The target is AlgQ, a transcriptional regulator from Gammaproteobacteria.

Target sequence: MLENCKSAKERWGGVSEIIDRWLEERQQMLVQYCDLSALEATDANEALRGHKLRELCQILVDYVSAGHFEIYDQLIKEGREFEDEEALQEAGKLYAVVDETTETLLDFNDKYLETDDLGSLSDDLSRLGESLETRFSAEDRMISVLHTSHKDLVN

Starting binder, an 86-residue minibinder: NEESEEEESEFEAELRQEALQALIQEALPLVYNYFKRLEEMRGNRTEEEEEEIAEFFRLAAELAEAIRNADLEEIREIKREIRAIR

In silico complex, binder last:
Amino acid sequence: MLENCKSAKERWGGVSEIIDRWLEERQQMLVQYCDLSALEATDANEALRGHKLRELCQILVDYVSAGHFEIYDQLIKEGREFEDEEALQEAGKLYAVVDETTETLLDFNDKYLETDDLGSLSDDLSRLGESLETRFSAEDRMISVLHTSHKDLVN
Amino acid sequence: NEESEEEESEFEAELRQEALQALIQEALPLVYNYFKRLEEMRGNRTEEEEEEIAEFFRLAAELAEAIRNADLEEIREIKREIRAIR
Repeated sequence: MLENCKSAKERWGGVSEIIDRWLEERQQMLVQYCDLSALEATDANEALRGHKLRELCQILVDYVSAGHFEIYDQLIKEGREFEDEEALQEAGKLYAVVDETTETLLDFNDKYLETDDLGSLSDDLSRLGESLETRFSAEDRMISVLHTSHKDLVN
Repeated sequence: NEESEEEESEFEAELRQEALQALIQEALPLVYNYFKRLEEMRGNRTEEEEEEIAEFFRLAAELAEAIRNADLEEIREIKREIRAIR
């Protein structure tokens, strides 16, 4: 099908590969979130909860950074290449939602860089999970309107 | 299980990824809302409440493993079990 040409189809496929790798990070972040959430707040679990918390914070920052510095820009660039003004307008609203959740995610990370006290961790995980759900919903909609919707336009 | 993966069409793989994301997002509130219930049960807990809590933590560990393996049917089952705890 492709004959070594960098077509619109090849560029669309390249963005798909970038998104797929990013969603794999999301999957791993949610594994870490659930692994940590599965550890009851007991003295016996304190060291393991601390270790899992550090792992969660590392992948959380990686996920947020990849979105901010790479993924959202690639999605907007694609919307502009397809001249999809309706998708670009909706993406602006969706980005505002994503931006609103960023403070909660980074505050979670910043808090646990500064303390070994896990007394509030269960409450903080609840708030983090709620913000992650909101963020993922907006991000999935951005992918849908800026990337997935253009699949049939690239032959 | 390489042969199974090679036999999936690109379209089927896309549907599978979409289903995984949807299942994970549906499971997430079951986990984070249970922490709110745990806070409500702070203090003296009945034996029944202690059993409920132990069941939640067991299921959360199983959910993490099911997500790690992208096991859609297991995620669906665990969602039902957590929802049954309330």

The site is mostly helical. One stretch of the target presents L30, V31, Y33, C34 and A38, and another presents L125, S126, G129 and F136, with acidic D35, E130 and E133 among them. The binder meets this surface with two helices.

All structures and outcomes here are computed, and none has been checked by experiment. Each trial changes the best binder so far, called the incumbent, and is compared with it.

## Trial 1: position 64

Binder A64, in helix 2, rests against target C34 and D35. Which is predicted to bind more strongly, the incumbent or a variant with A to R at position 64?

The incumbent, by a wide margin. The variant cannot be placed on the target with confidence. Arginine is probably too large for this spot, even with an acid nearby.

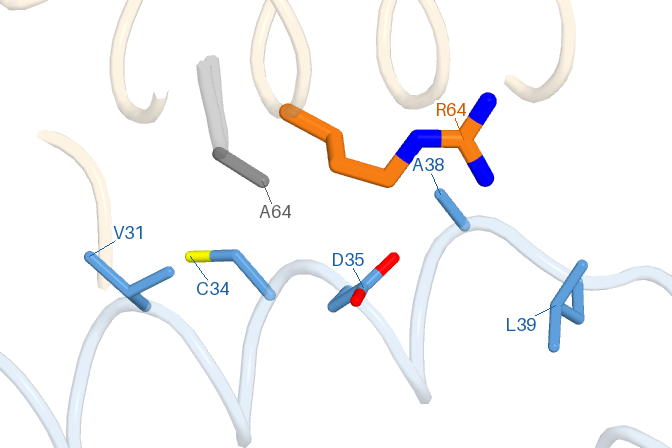
A to R at position 64, with the old side chain gray, the new one orange, and target residues including C34, D35 and A38 blue. Throughout, dashed lines are the polar contacts of just the one model drawn; the description keeps to bonds found in a majority of the models.

## Trial 2: position 28

Binder L28, in helix 1, nestles among target L30, Y33, L132, E133 and F136. Does a variant with L to Q at position 28 bind less well?

Yes, far less well in the prediction. Glutamine keeps only target L30 and F136, and neighbouring contacts shift. A polar amide likely suits this largely hydrophobic patch poorly.

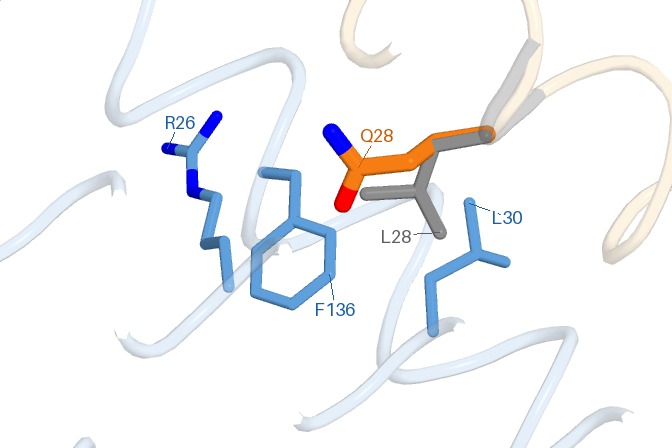
L to Q at position 28, with the old binder laid onto the new pose, beside target R26, L30 and F136.

## Trial 3: position 32

Binder Y32, in helix 1, lies across target S126, G129, E130 and E133, with a hydrogen bond to E133 and a backbone one to S126. Does Y to W at position 32 make a better or a worse binder?

A much worse one, as modelled. Tryptophan keeps both hydrogen bonds and loses only the packing against target E133. Its larger ring may fit poorly, but the contacts hardly explain so large a drop.

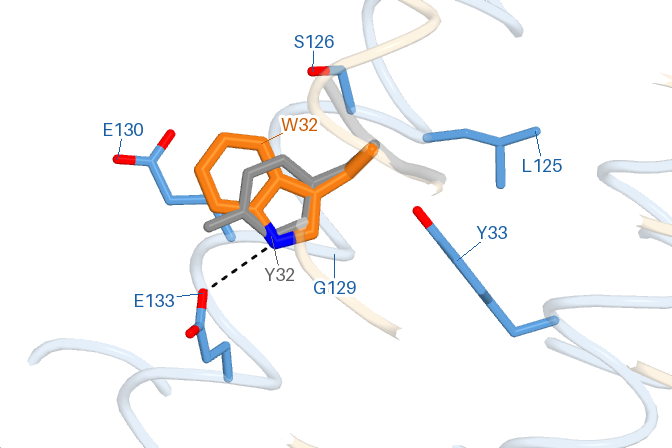
Y to W at position 32, with target S126, G129, E130 and E133.

## Trial 4: positions 14 and 29

In helix 1, binder E14 forms a salt bridge with target K151, and binder P29 touches target E133. What do E to Q at position 14 and P to E at position 29 do to affinity?

They lower the predicted affinity. Q14 merely grazes target T148 and K151, and E29 finds no lasting partner. The lost salt bridge, the lost proline contact or a new negative charge near target E133 could each be responsible.

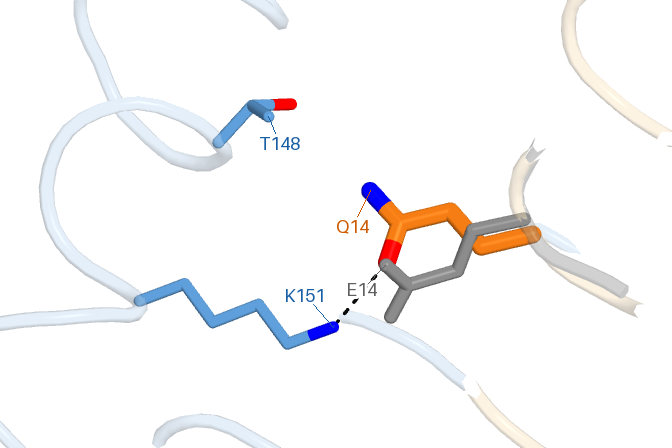
E to Q at position 14, with target T148 and K151.

## Trial 5: position 36

Binder K36, in helix 1, only brushes target S126 and E130. True or false: K to S at position 36 strengthens binding?

False; predicted binding is essentially unchanged, and the incumbent stays. Serine just reaches target S126, which suggests that one marginal contact has replaced another.

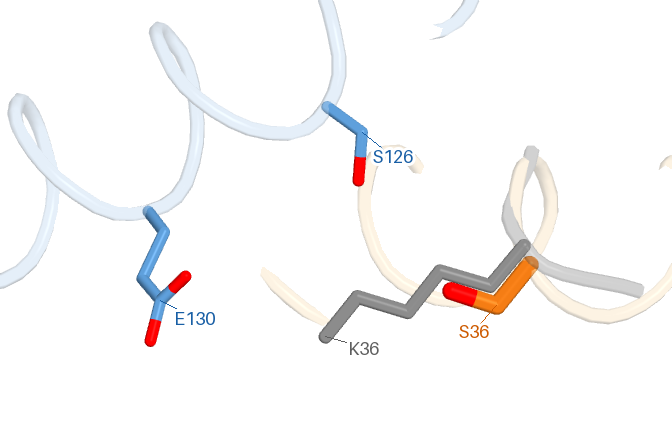
K to S at position 36, with target S126 and E130.

## Trial 6: positions 36 and 57

Binder K36 skims target S126 and E130, while binder F57, in helix 2, covers target A38, L39 and E40. Which binds more strongly, the incumbent or a variant with K to R at position 36 and F to H at position 57?

The variant is predicted to be stronger, and both changes carry forward. R36 forms a salt bridge with target E130. H57 sits against target A38 and E40 and hydrogen-bonds to the backbone of S37 and A38, while binder V31 gains contact with target Y33. Either new polar interaction could help, and the trial cannot separate them.

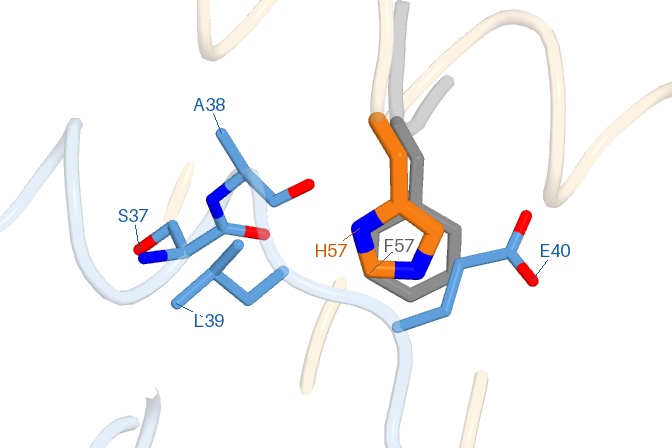
F to H at position 57, with target S37, A38, L39 and E40.

## Trial 7: positions 32 and 68

Binder Y32 hydrogen-bonds to target E133. Binder R68, in helix 2, leans on target V31 and forms a salt bridge with D35. Does a variant with Y to F at position 32 and R to Y at position 68 bind less well?

Yes, predicted binding is far weaker. Both new rings keep the old packing, but the hydrogen bond to target E133 and the salt bridge disappear. Leaving one or both acids without these partners is the likely cost.

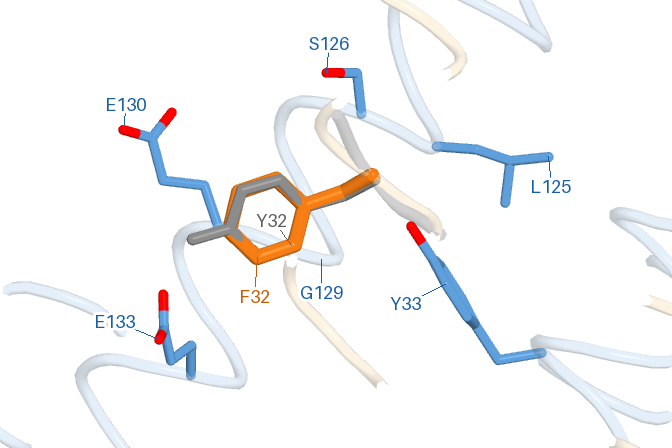
Y to F at position 32, with target S126, G129, E130 and E133.

## Trial 8: positions 28 and 32

Binder L28 occupies the patch around target Y33 and F136, and binder Y32 covers target G129 and its neighbours. Do L to N at position 28 and Y to Q at position 32 make a better or a worse binder?

The prediction is a far worse binder, with no reliable arrangement of the complex. Two polar amides probably cannot replace the packing of a leucine and an aromatic ring.

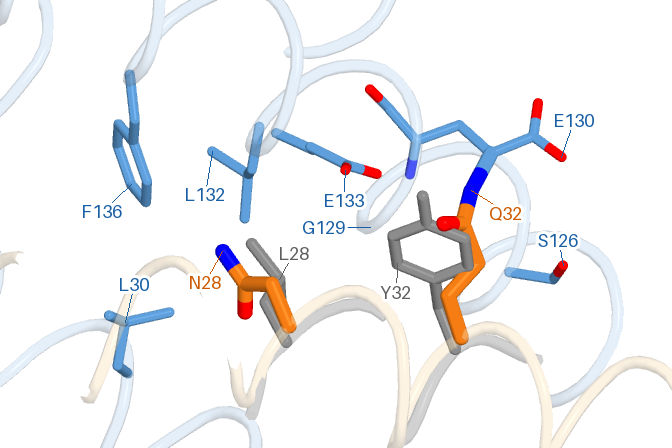
Y to Q at position 32 and L to N at position 28, with target L30, G129, E133 and F136.

## Trial 9: position 35

Binder F35, in helix 1, contacts target S37, S122, L125 and S126. What does F to L at position 35 do to affinity?

It raises the computed affinity and joins the incumbent. Leucine keeps these partners except S122. Binder R16 now reaches target E24 and Q27, and binder L23 meets target L30, while binder L28 loses target L30, L132 and F136. The smaller hydrophobic side chain may let the helix settle differently.

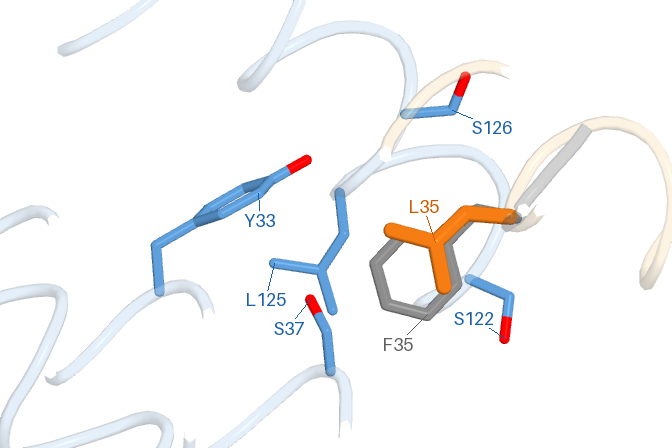
F to L at position 35, with target S37, S122, L125 and S126.

## Trial 10: position 32

Binder Y32 still offers its hydroxyl to target E133. True or false: Y to F at position 32, on its own, strengthens binding?

False; modelled binding stays about the same, so tyrosine remains. Phenylalanine loses that hydrogen bond but keeps the packing and the backbone bond to target S126, so the ring seems to matter more than the hydroxyl. This points to position 68 as the trouble in trial 7, although that variant also differs at position 35.

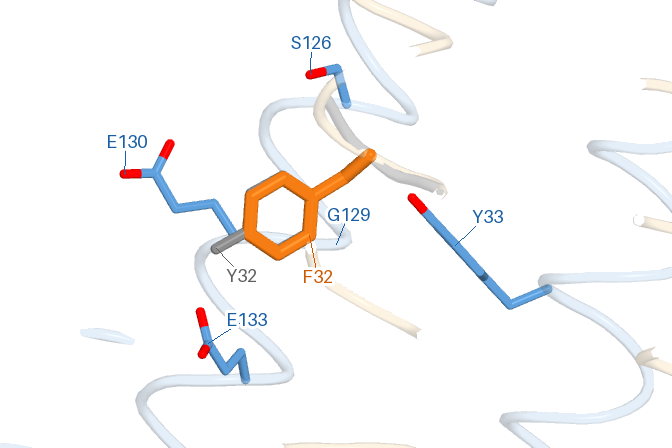
Y to F at position 32, with target Y33, S126, G129, E130 and E133.

## Trial 11: positions 2 and 28

Binder E2, at the start of helix 1, has no regular target partner, and binder L28 now touches target Y33 and E133. Which binds more strongly, the incumbent or a variant with E to P at position 2 and L to V at position 28?

The incumbent, according to the prediction. P2 stays out of the interface, V28 switches to target L30 and G129, and binder R16 and L20 lose their hold on target Q27. The shorter, beta-branched valine is the likelier cause, though proline cannot be excluded.

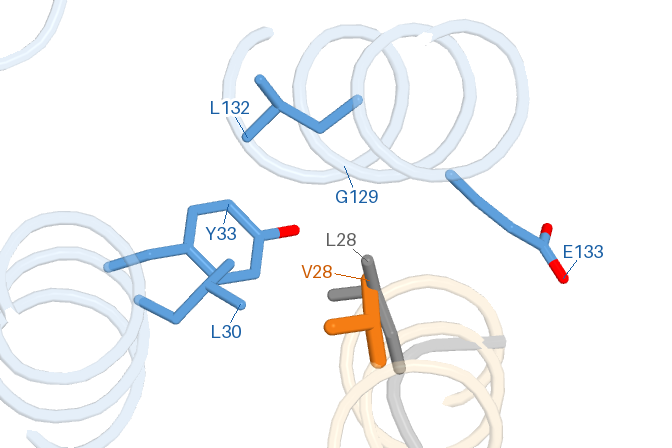
L to V at position 28, with target L30, Y33, G129 and E133.

## Trial 12: position 64

The methyl group of binder A64 faces target C34 and D35. Does A to V at position 64 make a better or a worse binder?

A far worse one is predicted. Valine touches the same residues, but contacts along helix 1 rearrange, with binder R16 and L23 losing theirs. Taken with the arginine result, this suggests there is little room for anything beyond alanine.

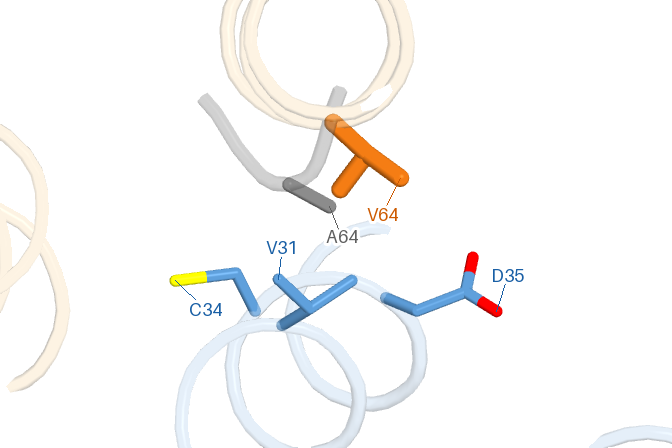
A to V at position 64, with target V31, C34 and D35.

## Trial 13: positions 28 and 32

Binder L28 meets target Y33 and E133, and binder Y32, a turn away, hydrogen-bonds to that same glutamate. Do L to V at position 28 and Y to F at position 32 give a better or a worse binder?

Much worse, as computed. V28 touches target L30 and Y33; F32 adds target Y33 but loses the bond to E133. Binder R16 and L20 again part from target Q27. The drop exceeds that in trial 11, so the hydroxyl may matter more once position 28 is disturbed.

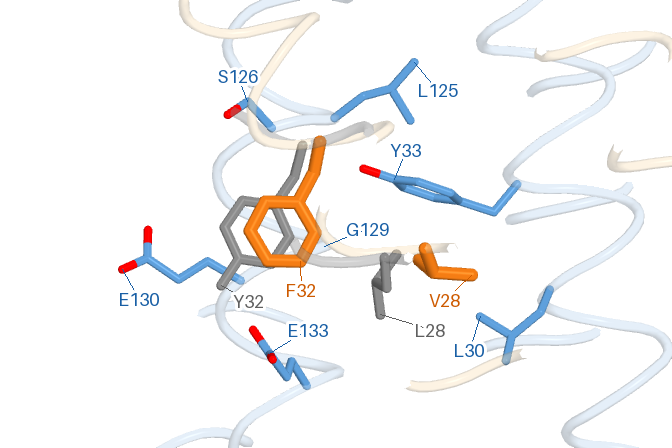
Y to F at position 32 and L to V at position 28, with target L30, Y33, S126 and E133.

## Trial 14: positions 28 and 56

Binder L28 sits against target Y33 and E133, while binder F56, in helix 2, scarcely reaches target S37. What do L to W at position 28 and F to N at position 56 do to affinity?

They sharply lower the expected affinity. W28 spreads over target L30, Y33, G129, L132, E133 and F136 and hydrogen-bonds to the G129 backbone, while N56 makes no lasting contact. Binder I24 loses target E133, and binder I67 loses target C34. Tryptophan may prop the surfaces apart, or losing F56 may unsettle the binder's own fold.

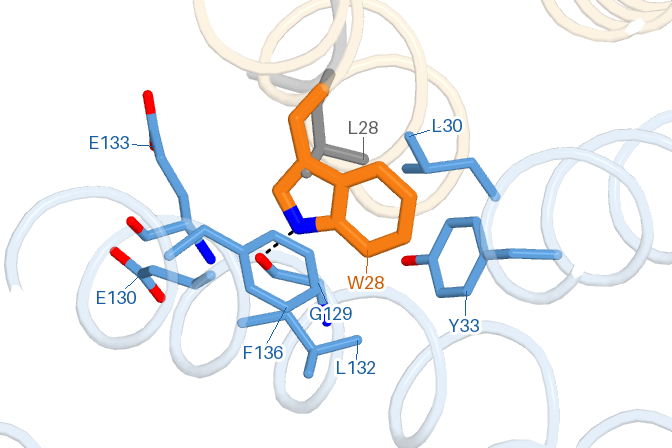
L to W at position 28, with target L30, Y33, G129, L132 and F136.

## Trial 15: positions 29 and 36

Binder P29 now only grazes target E133, and binder R36 pairs with target E130. True or false: P to H at position 29 with R to H at position 36 strengthens binding?

False; predicted binding is comparable, and neither change is kept. H29 contacts and hydrogen-bonds to target E133, whereas H36 gives up the salt bridge. Amid other shifts along helix 1, gain and loss may cancel.

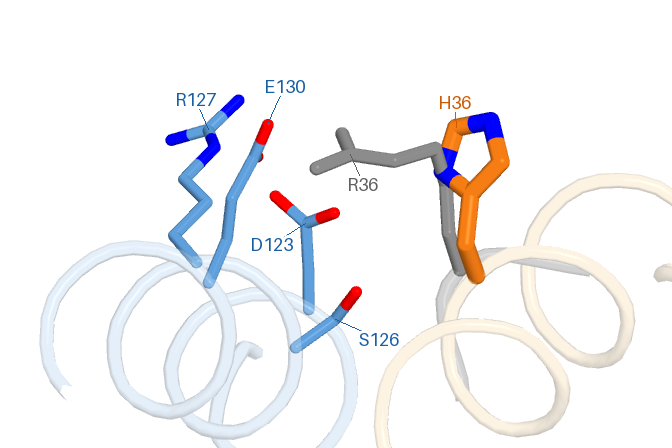
R to H at position 36, with target D123, S126, R127 and E130.

## Trial 16: position 53

Binder I53, in helix 2, has only a glancing contact with target E40. Which binds more strongly, the incumbent or a variant with I to V at position 53?

Neither; they look equivalent in the prediction, and isoleucine stays. Some helix 1 contacts shift, but valine is just as peripheral, so the missing methyl group probably matters little.

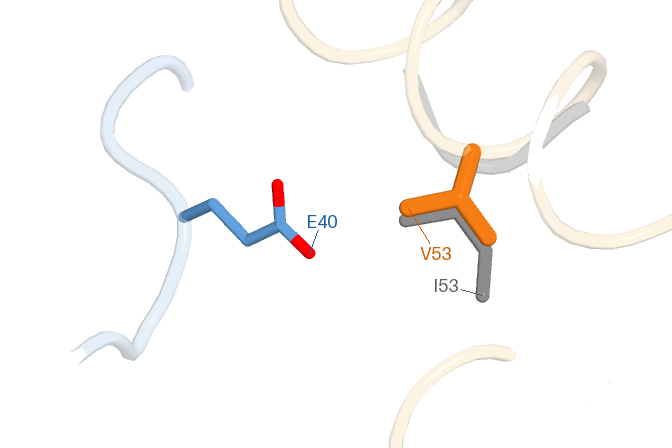
I to V at position 53, with target E40.

## Trial 17: position 22

Binder A22, in helix 1, makes no consistent contact with the target. Does a variant with A to E at position 22 bind less well?

No, it is predicted to bind about as well, and the incumbent stands. Glutamate also finds no target partner, presumably leaving its charge in solvent.

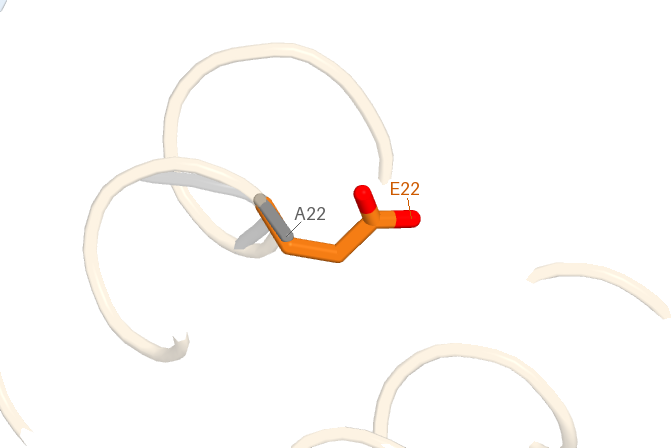
A to E at position 22, with no target residue near enough to draw.

## What the predictions favor

The overall best design carries F to L at position 35, K to R at position 36 and F to H at position 57. It is predicted to bind far better than the start, with a confidently modelled interface.

Final sequence: NEESEEEESEFEAELRQEALQALIQEALPLVYNYLRRLEEMRGNRTEEEEEEIAEFHRLAAELAEAIRNADLEEIREIKREIRAIR

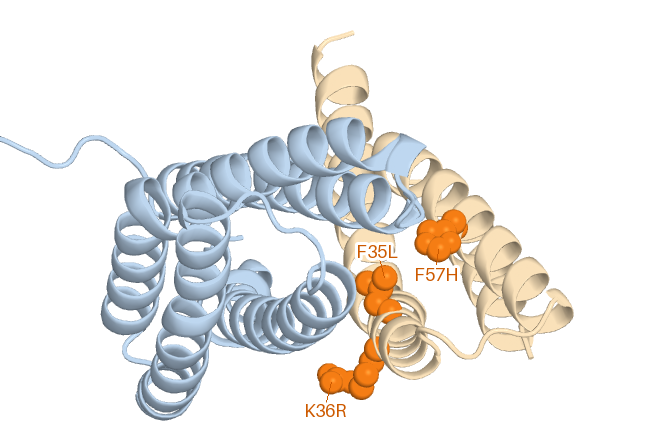
The final complex, with the target pale blue, the binder pale orange and the side chains that differ from the start as orange spheres.

On binder helix 1, the predictions favor hydrophobic side chains of well-matched size: leucine at 28 against target Y33, tyrosine at 32 over target G129, and leucine rather than phenylalanine at 35 beside target L125. Phenylalanine also serves at 32 when it is the only change.

On helix 2, they favor a small alanine at 64 against target C34 and, probably, arginine at 68 to pair with target D35. Binder R36 and H57 are favored as a pair. The salt bridge from R36 to target E130 persists in the final model, while H57 rests on target A38, L39 and E40 without its earlier hydrogen bonds. Binder positions 22 and 53 tolerate the changes tried.

The predictions argue against added bulk at 64, tryptophan at 32 and polar amides at 28. Variants with valine or tryptophan at 28, or without E14 or R68, also fare worse, though each carries a second change. Extra contacts alone do not make a better design here: the modelled target appears to prefer a close-fitting hydrophobic centre with complementary charges around it.